The target is a glutaredoxin from Actinomycetota.

Target sequence: MRDGSVMEIVLLSQDHCKWCDDAKAILERITPAYPASFVVVDLDSAAGRELAARGGVLFPPGLFIDGDLFSYGRLSQRKLARELDQQLSNRDQR

Starting antibody Fv, with heavy (HC) and light (LC) chains each numbered sequentially: VH: EVQLVESGGGLVQPGGSLRLSCAASGYTFTDYFIHWVRQAPGKGLEWVGYNDPKTGTTNYNEKFKGRFTISSDKSKNTAYLQMNSLRAEDTAVYYCSRLTPFGGFAYWGQGTLVTVSS VL: DIQMTQSPSSLSASVGDRVTITCRASQATDGLLAWYQQKPGKAPKLLIYSVSSLQTGVPSRFSGSGSGTDFTLTISSLQPEDFATYYCQESSRLPITFGQGTKVEIK

The predicted pose of the binder on its target:
Amino acid sequence: MRDGSVMEIVLLSQDHCKWCDDAKAILERITPAYPASFVVVDLDSAAGRELAARGGVLFPPGLFIDGDLFSYGRLSQRKLARELDQQLSNRDQR
Amino acid sequence: EVQLVESGGGLVQPGGSLRLSCAASGYTFTDYFIHWVRQAPGKGLEWVGYNDPKTGTTNYNEKFKGRFTISSDKSKNTAYLQMNSLRAEDTAVYYCSRLTPFGGFAYWGQGTLVTVSS
Amino acid sequence: DIQMTQSPSSLSASVGDRVTITCRASQATDGLLAWYQQKPGKAPKLLIYSVSSLQTGVPSRFSGSGSGTDFTLTISSLQPEDFATYYCQESSRLPITFGQGTKVEIK
Repeated sequence: MRDGSVMEIVLLSQDHCKWCDDAKAILERITPAYPASFVVVDLDSAAGRELAARGGVLFPPGLFIDGDLFSYGRLSQRKLARELDQQLSNRDQR
Repeated sequence: EVQLVESGGGLVQPGGSLRLSCAASGYTFTDYFIHWVRQAPGKGLEWVGYNDPKTGTTNYNEKFKGRFTISSDKSKNTAYLQMNSLRAEDTAVYYCSRLTPFGGFAYWGQGTLVTVSS
Repeated sequence: DIQMTQSPSSLSASVGDRVTITCRASQATDGLLAWYQQKPGKAPKLLIYSVSSLQTGVPSRFSGSGSGTDFTLTISSLQPEDFATYYCQESSRLPITFGQGTKVEIK
């Protein structure tokens, strides 16, 4: 079956984190143009601690696409859009 | 396919000790934490804690700290739950499980029953 | 700790009924709420993650909704195989906590 599912993004975030707020704004702005959704995960939650450990996230925010680390620290909208475009291209090639 | 298989449950007297095992297969063992969750007969689910097989880092529900130790042996793809100073209220089915990036437990073993009774 | 309170504790319903189970968190959450089905003698089965996302292989009659402190699992048309106990689970903080369960009985 061809995978037409939504790309699932996790944003590892903390309270009082400007780069986290910026990352959330970027995600809100650009994900509607893609088959993508995101959830914000507290870095101190169980899932957050595990994702940070597995991905090697040293400081927030951390961003994961379909379970794989994309980046941590200050999020680049340009780099994210390029990655989402690539993910779509890979699915079409399957 | 991901498989988790618990073993080592049985009947034990109050104050006794028991070591449970969770044999993992079908994935790279060090890539995921192993969690333990228990369920007393007729009761709900209770999180015990986790171990990171890569680093040995653990976290415990405070209720069990000092009596239970979660560990793993990455050479054997196996996690362990060492339980000491057991009480009647520790009677439960004990599960090992893996947490998803979205905070849900998608993979469970079949569970192993621990009965603490005199 | 975030305490999760489910209601009702149990219910009886007929095949085809719409069933609604609620879960209330003691404080607002960040959307890491899951729902499980458990049948006697079996491990829990993940149904819903992230409040409303359907786990692979779960029938579409199951849905989740909610925000803040109030969350709902809905079974749109109850089937005989849906007889089980249902649990919500919150993991936005440690420790991970579960609701006390809702037993659904088929009449």

All structures and binding effects described here were predicted by a model and are not experimental results.

Trial 1 made the mutation HC Y50->G, and predicted affinity fell sharply. This CDR-H2 tyrosine had only grazed target R49, yet the glycine variant could not be placed on the target with confidence. So light a contact does not explain the loss, though the ring may have supported neighbouring loops. The starting design remained the running best.

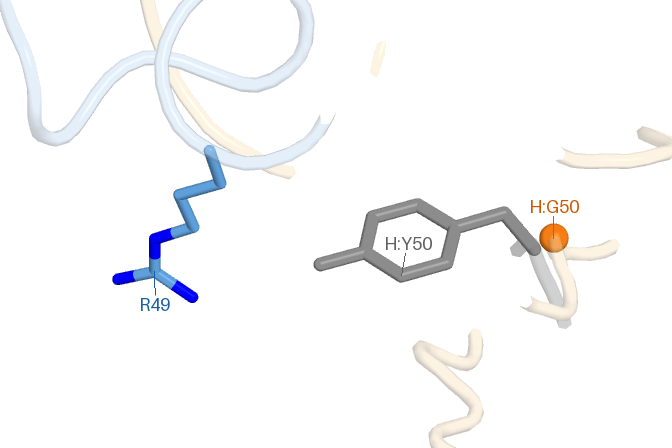
HC Y50->G beside target R49, with the old side chain in gray, the new one in orange and target residues in blue. The close-ups each come from a single predicted structure, whose polar contacts are dashed; the text goes by what most predictions agree on, which may be fewer bonds.

Trial 2 tested LC Q55->Y, which left predicted binding about the same. The CDR-L2 glutamine had no stable contact, and the tyrosine merely brushed target M1. The mutation was not kept.

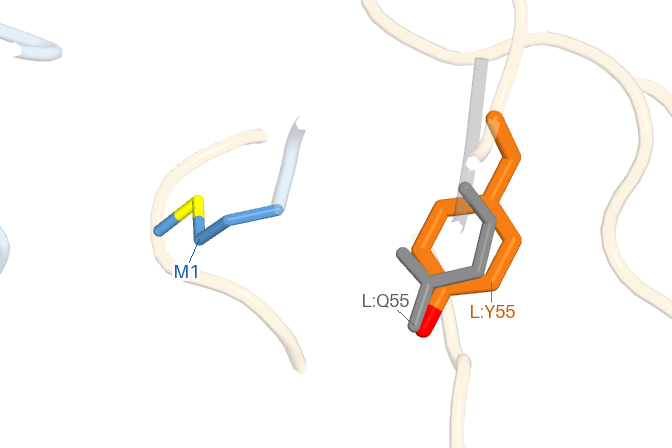
LC Q55->Y with target M1.

Trial 3 combined HC F102->R, HC G103->L and LC Y49->H. Predicted binding was weaker, and they were dropped. HC F102 in CDR-H3 had rested on target strand residues E8, V10 and V39, HC G103 had skimmed target A47, and LC Y49 had hydrogen-bonded to target E8. The variant's placement was uncertain. A charge beside the valines may have been costly, but no mutation was isolated.

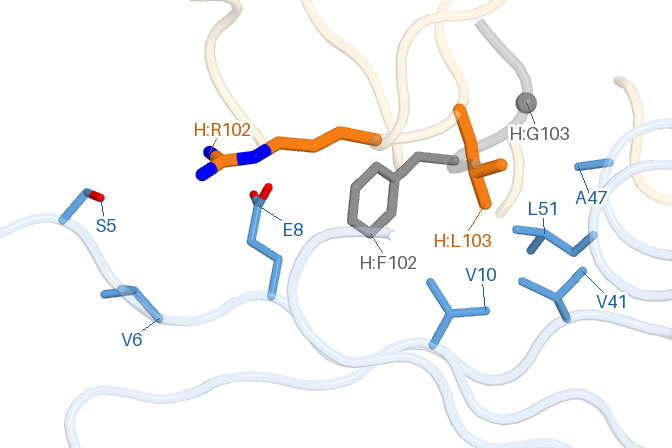
HC F102->R and G103->L, overlaid on the earlier pose, near target E8, V10, A47 and L51.

In trial 4, HC D31->K, HC Y32->N, HC P101->H and LC D30->R lowered predicted affinity greatly and were discarded. HC Y32 and P101 had lain against target helix residues R54 and L51, respectively, and no reliable complex emerged after the changes. Removing the like-charge pairing of LC D30 with target D42 might seem helpful, but any benefit was hidden in this group.

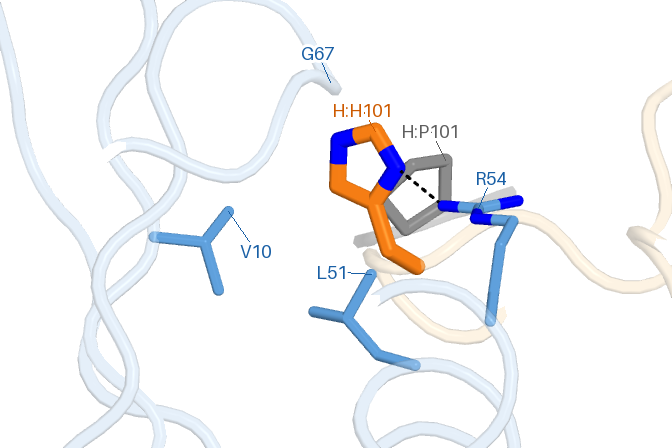
HC P101->H among target V10, L51, R54 and G67.

Trial 5 introduced LC Y49->D, with little change in predicted affinity. This framework position gave up its hydrogen bond and packing with target E8 for a salt bridge to target R2, which also gained contacts with HC F102, LC S50 and LC S53. The exchange apparently balanced out, and the running best stayed as it was.

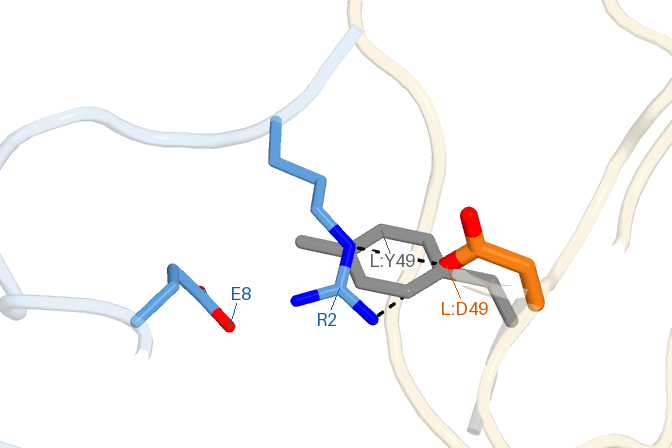
LC Y49->D with target R2 and E8.

With LC R93->Y in trial 6, predicted binding was much weaker. The CDR-L3 arginine had made only glancing contact with target D42 and S45, and the tyrosine variant had no dependable binding position. The contacts leave the cause unclear, and the mutation was set aside.

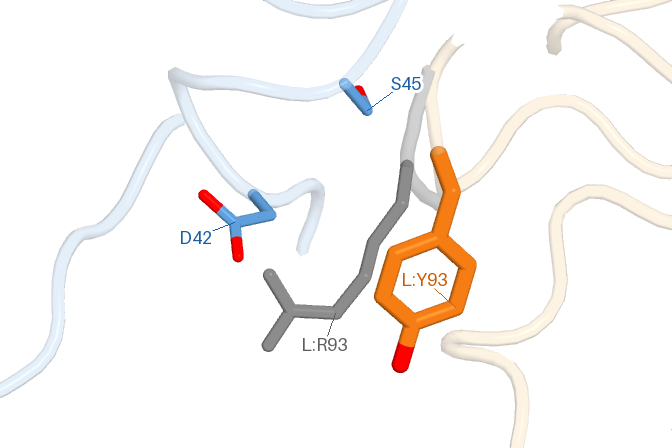
LC R93->Y near target D42 and S45.

Trial 7 brought together LC L54->K, S92->N and L94->N, and predicted affinity increased greatly. LC S92 had hardly reached the target, whereas N92 hydrogen-bonded to the backbone of target V40 and D42 and sat against V41. LC L94 had packed against target A46 and R49, while N94 lay on S45 and bonded to the A46 backbone. HC H35 also gained a hydrogen bond to target E50, and HC Y50 replaced HC L99 against target A46.

Asparagine's amide can donate and accept hydrogen bonds, which suits exposed backbone. LC position 54 had no steady contact before or after, so the asparagines are the likelier contributors, although neither was tested alone. This variant became the running best.

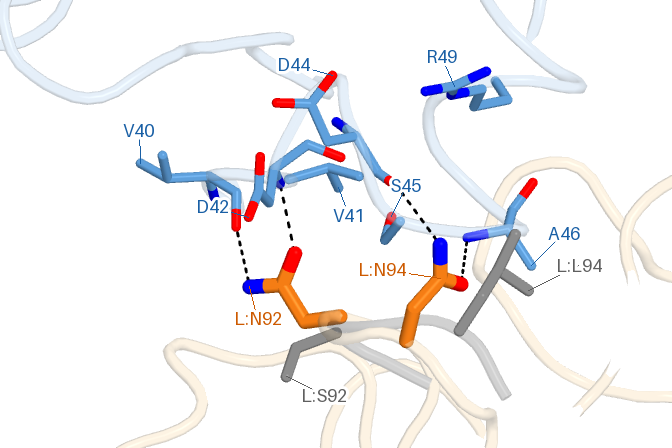
LC S92->N and L94->N along target V40, V41, D42, S45 and A46.

Trial 8 tried HC F33->S with LC D30->Y, S53->D and S91->E. Predicted binding was far weaker, and none was retained. HC F33 in CDR-H1 had covered target helix residues R49, E50 and A53, and LC S53 had hydrogen-bonded to target E8. The model could not settle on a complex. Losing the ring and placing an acid near target E8 are both plausible causes.

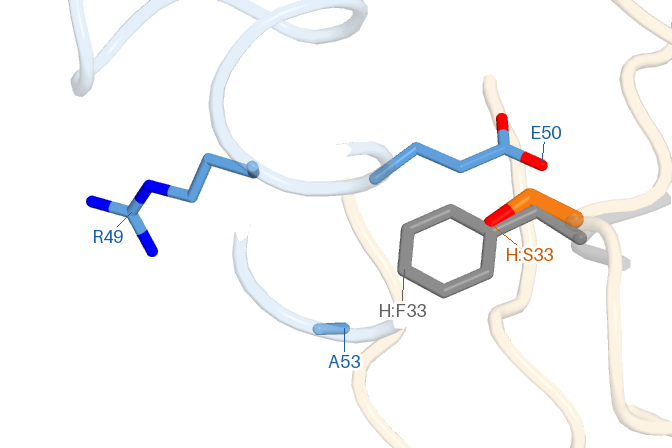
HC F33->S, superimposed on the earlier pose, facing target R49, E50 and A53.

HC D31->Y, F33->Y, P101->L and F102->E made up trial 9, where predicted affinity dropped steeply. HC F102 had packed against target E8 and V10, so glutamate there risked both repulsion and burial of a charge. With several changes and no trustworthy pose, that remains an inference. The running best was unchanged.

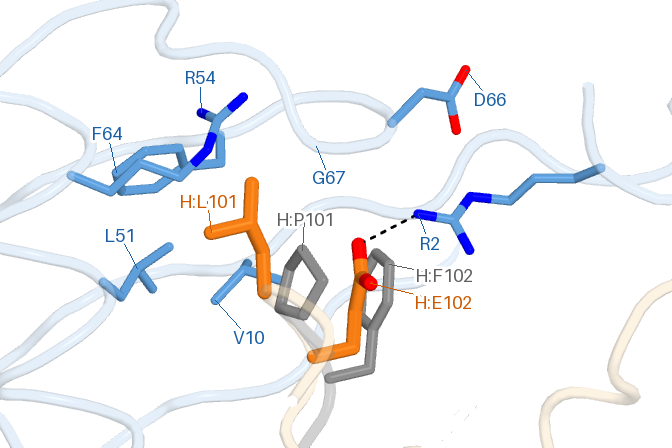
HC P101->L and F102->E near target R2, V10, L51 and R54.

Trial 10 joined HC P101->F to LC Y49->D, Q55->Y and R93->I, and predicted binding was stronger. The CDR-H3 proline had touched target L51 and R54, while phenylalanine reached across V10, L51, F64 and G67, a largely nonpolar patch suited to a ring. LC D49 and Y55 had no stable contacts in this model, and LC I93, like the arginine before it, only brushed target S45. The ring is therefore a plausible source of the gain, without being isolated. All four mutations entered the running best.

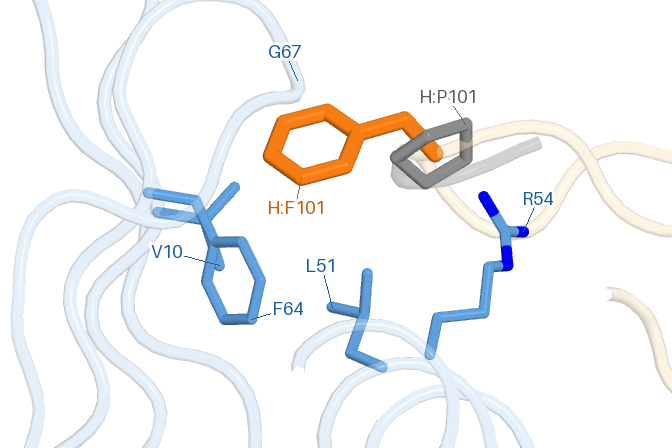
HC P101->F with target V10, L51, R54, F64 and G67.

Trial 11 applied HC F33->R and LC L32->M, S53->Y and N92->K, giving a large decrease in predicted affinity. The changes replaced the ring on the target helix, the leucine against target V41 and the asparagine bonded to the target backbone. The resulting complex was too uncertain to apportion the loss, and the variant was dropped.

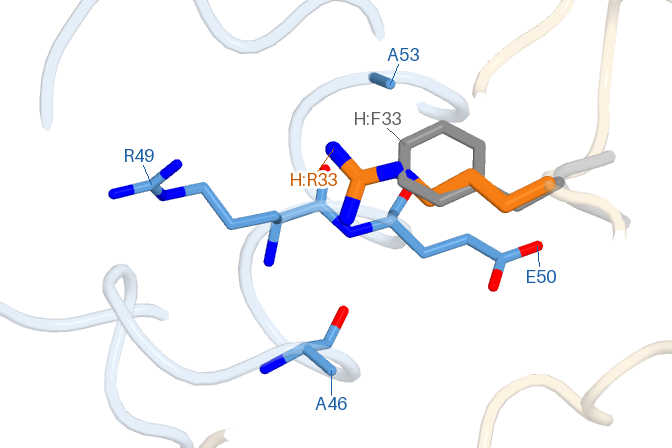
HC F33->R, laid over the earlier pose, beside target A46, R49, E50 and A53.

Trial 12 tested HC Y32->N alone, and predicted affinity held roughly steady. Tyrosine had leaned on target R54, while asparagine only skimmed E50 and R54. That packing thus appeared dispensable, though the running best kept its tyrosine.

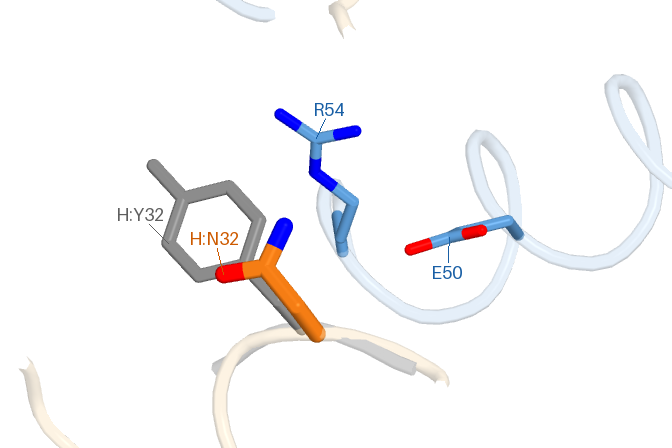
HC Y32->N next to target E50 and R54.

In trial 13, HC D31->S, HC D52->N, HC F101->S and LC Y55->Q made predicted binding much weaker and were rejected. Of the original residues, only HC F101 had substantial contacts, on the patch around target V10 and L51. Its loss is the natural suspect, but the variant yielded no reliable pose to examine.

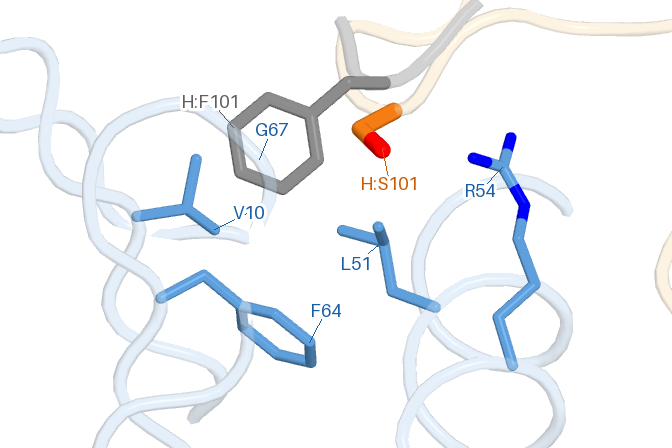
HC F101->S, placed on the earlier pose, with target V10, L51, F64 and G67.

Trial 14 made the single mutation HC F33->P, and predicted affinity decreased sharply. Besides packing on the target helix, HC F33 had hydrogen-bonded through its own backbone to target E50. Proline lacks both the ring and a backbone NH and can distort a loop, which may explain why no convincing complex was found. Phenylalanine stayed.

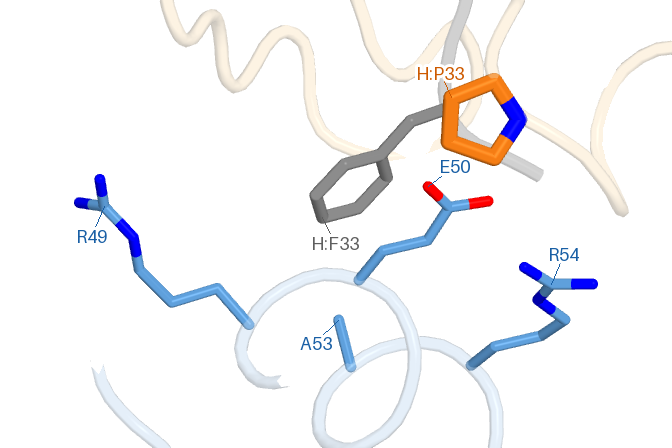
HC F33->P against target R49, E50, A53 and R54.

Predicted affinity increased in trial 15 with HC F102->L. Phenylalanine had contacted target E8, V10 and V39, and leucine kept only E8. However, neighbouring HC F101 gained target E8 and D66 while losing F64, and HC L99 lost target E50. The smaller nonpolar side chain may have let the loop settle better, although the contacts alone do not account for the gain. This became the running best.

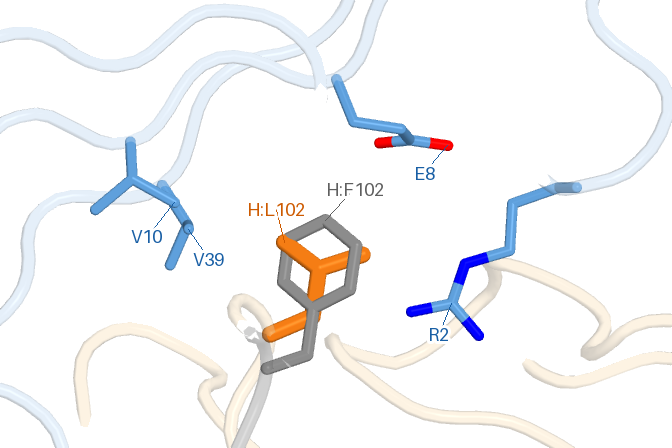
HC F102->L with target R2, E8, V10 and V39.

Trial 16 examined HC F101->S by itself, and predicted binding was weaker. The ring had packed against target E8, V10, D66 and G67, whereas serine only grazed V10, L51, R54 and G67. A new contact between LC D30 and target V40 did not compensate. This supported a need for bulk at HC position 101, and phenylalanine was retained.

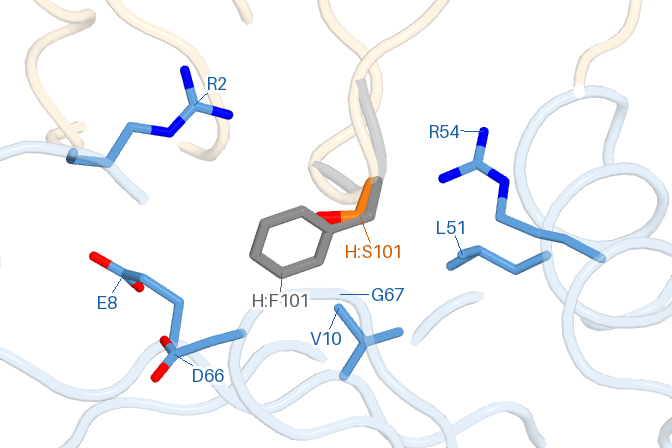
HC F101->S among target E8, V10, L51, D66 and G67.

Trial 17 combined HC Y32->F, F33->Y and H35->N with LC N94->G. Predicted affinity decreased, so they were not adopted. HC F32 still lay on target R54, and HC Y33 kept most of the helix contacts, losing target A53 but bonding to the R49 backbone. HC N35 lost the hydrogen bond to target E50, and LC G94 lost those to the backbone of target D44 and A46. The missing polar contacts probably mattered more than the ring swaps.

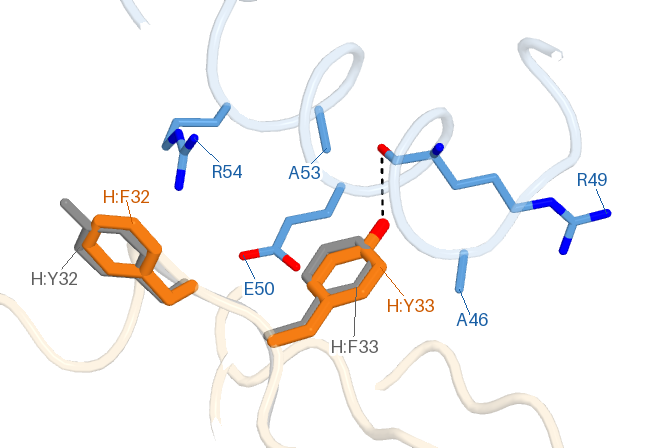
HC Y32->F and F33->Y along target R49, E50, A53 and R54.

Under HC Y32->W, HC G103->L, LC S50->V and LC N92->T in trial 18, predicted binding was far weaker. HC W32 stayed on target R54, and HC L103 and LC V50 added packing on target A47 and V39, respectively. LC T92, however, lost asparagine's bonds to the backbone of target V40 and D42, and LC N94 lost its bond to target D44. HC L99 and F101 also lost some packing. The added bulk may have displaced better contacts, and the variant was discarded.

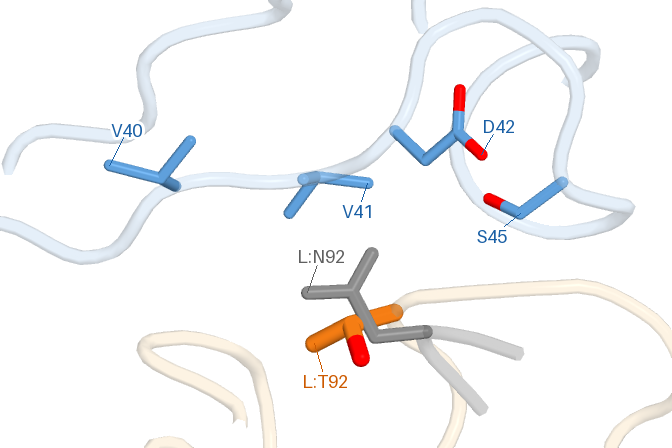
LC N92->T beside target V40, V41, D42 and S45.

The best design overall came from trial 15, with much stronger predicted binding than the start and a confidently modelled interface. It carried HC P101->F and F102->L, with LC Y49->D, L54->K, Q55->Y, S92->N, R93->I and L94->N. In its model, LC D49 formed a salt bridge with target R2, and LC Y55 packed against that arginine.

Final sequence: VH: EVQLVESGGGLVQPGGSLRLSCAASGYTFTDYFIHWVRQAPGKGLEWVGYNDPKTGTTNYNEKFKGRFTISSDKSKNTAYLQMNSLRAEDTAVYYCSRLTFLGGFAYWGQGTLVTVSS VL: DIQMTQSPSSLSASVGDRVTITCRASQATDGLLAWYQQKPGKAPKLLIDSVSSKYTGVPSRFSGSGSGTDFTLTISSLQPEDFATYYCQESNINPITFGQGTKVEIK

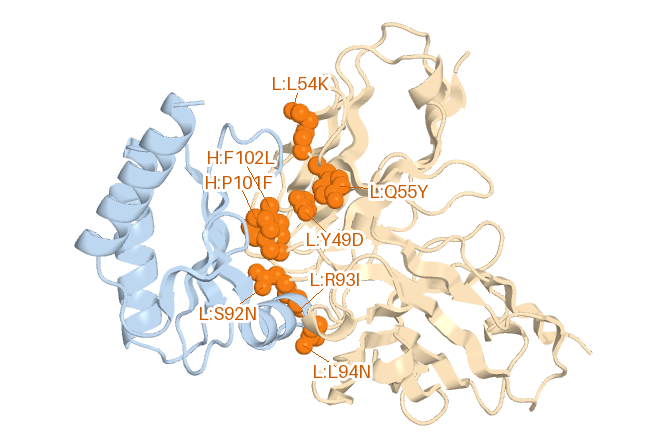
The final complex, with the target in pale blue, the binder in pale orange and side chains differing from the start as orange spheres.

Against this target, the predictions favored phenylalanine at HC 33 over target R49, E50 and A53, with HC H35 bonding to E50. They favored a large nonpolar ring at HC 101 near target V10 and G67, with the smaller leucine beside it at HC 102. Asparagines at LC 92 and 94 suited the target backbone from V40 to A46, though the evidence came from grouped mutations. HC Y50 was worth preserving, while HC 32 was more forgiving.

The predictions argued against glycine at HC 50, proline at HC 33, serine at HC 101 and tyrosine at LC 93. Less certainly, because other mutations accompanied them, they also disfavored charges at HC 102, leucine at HC 103 and replacing either CDR-L3 asparagine.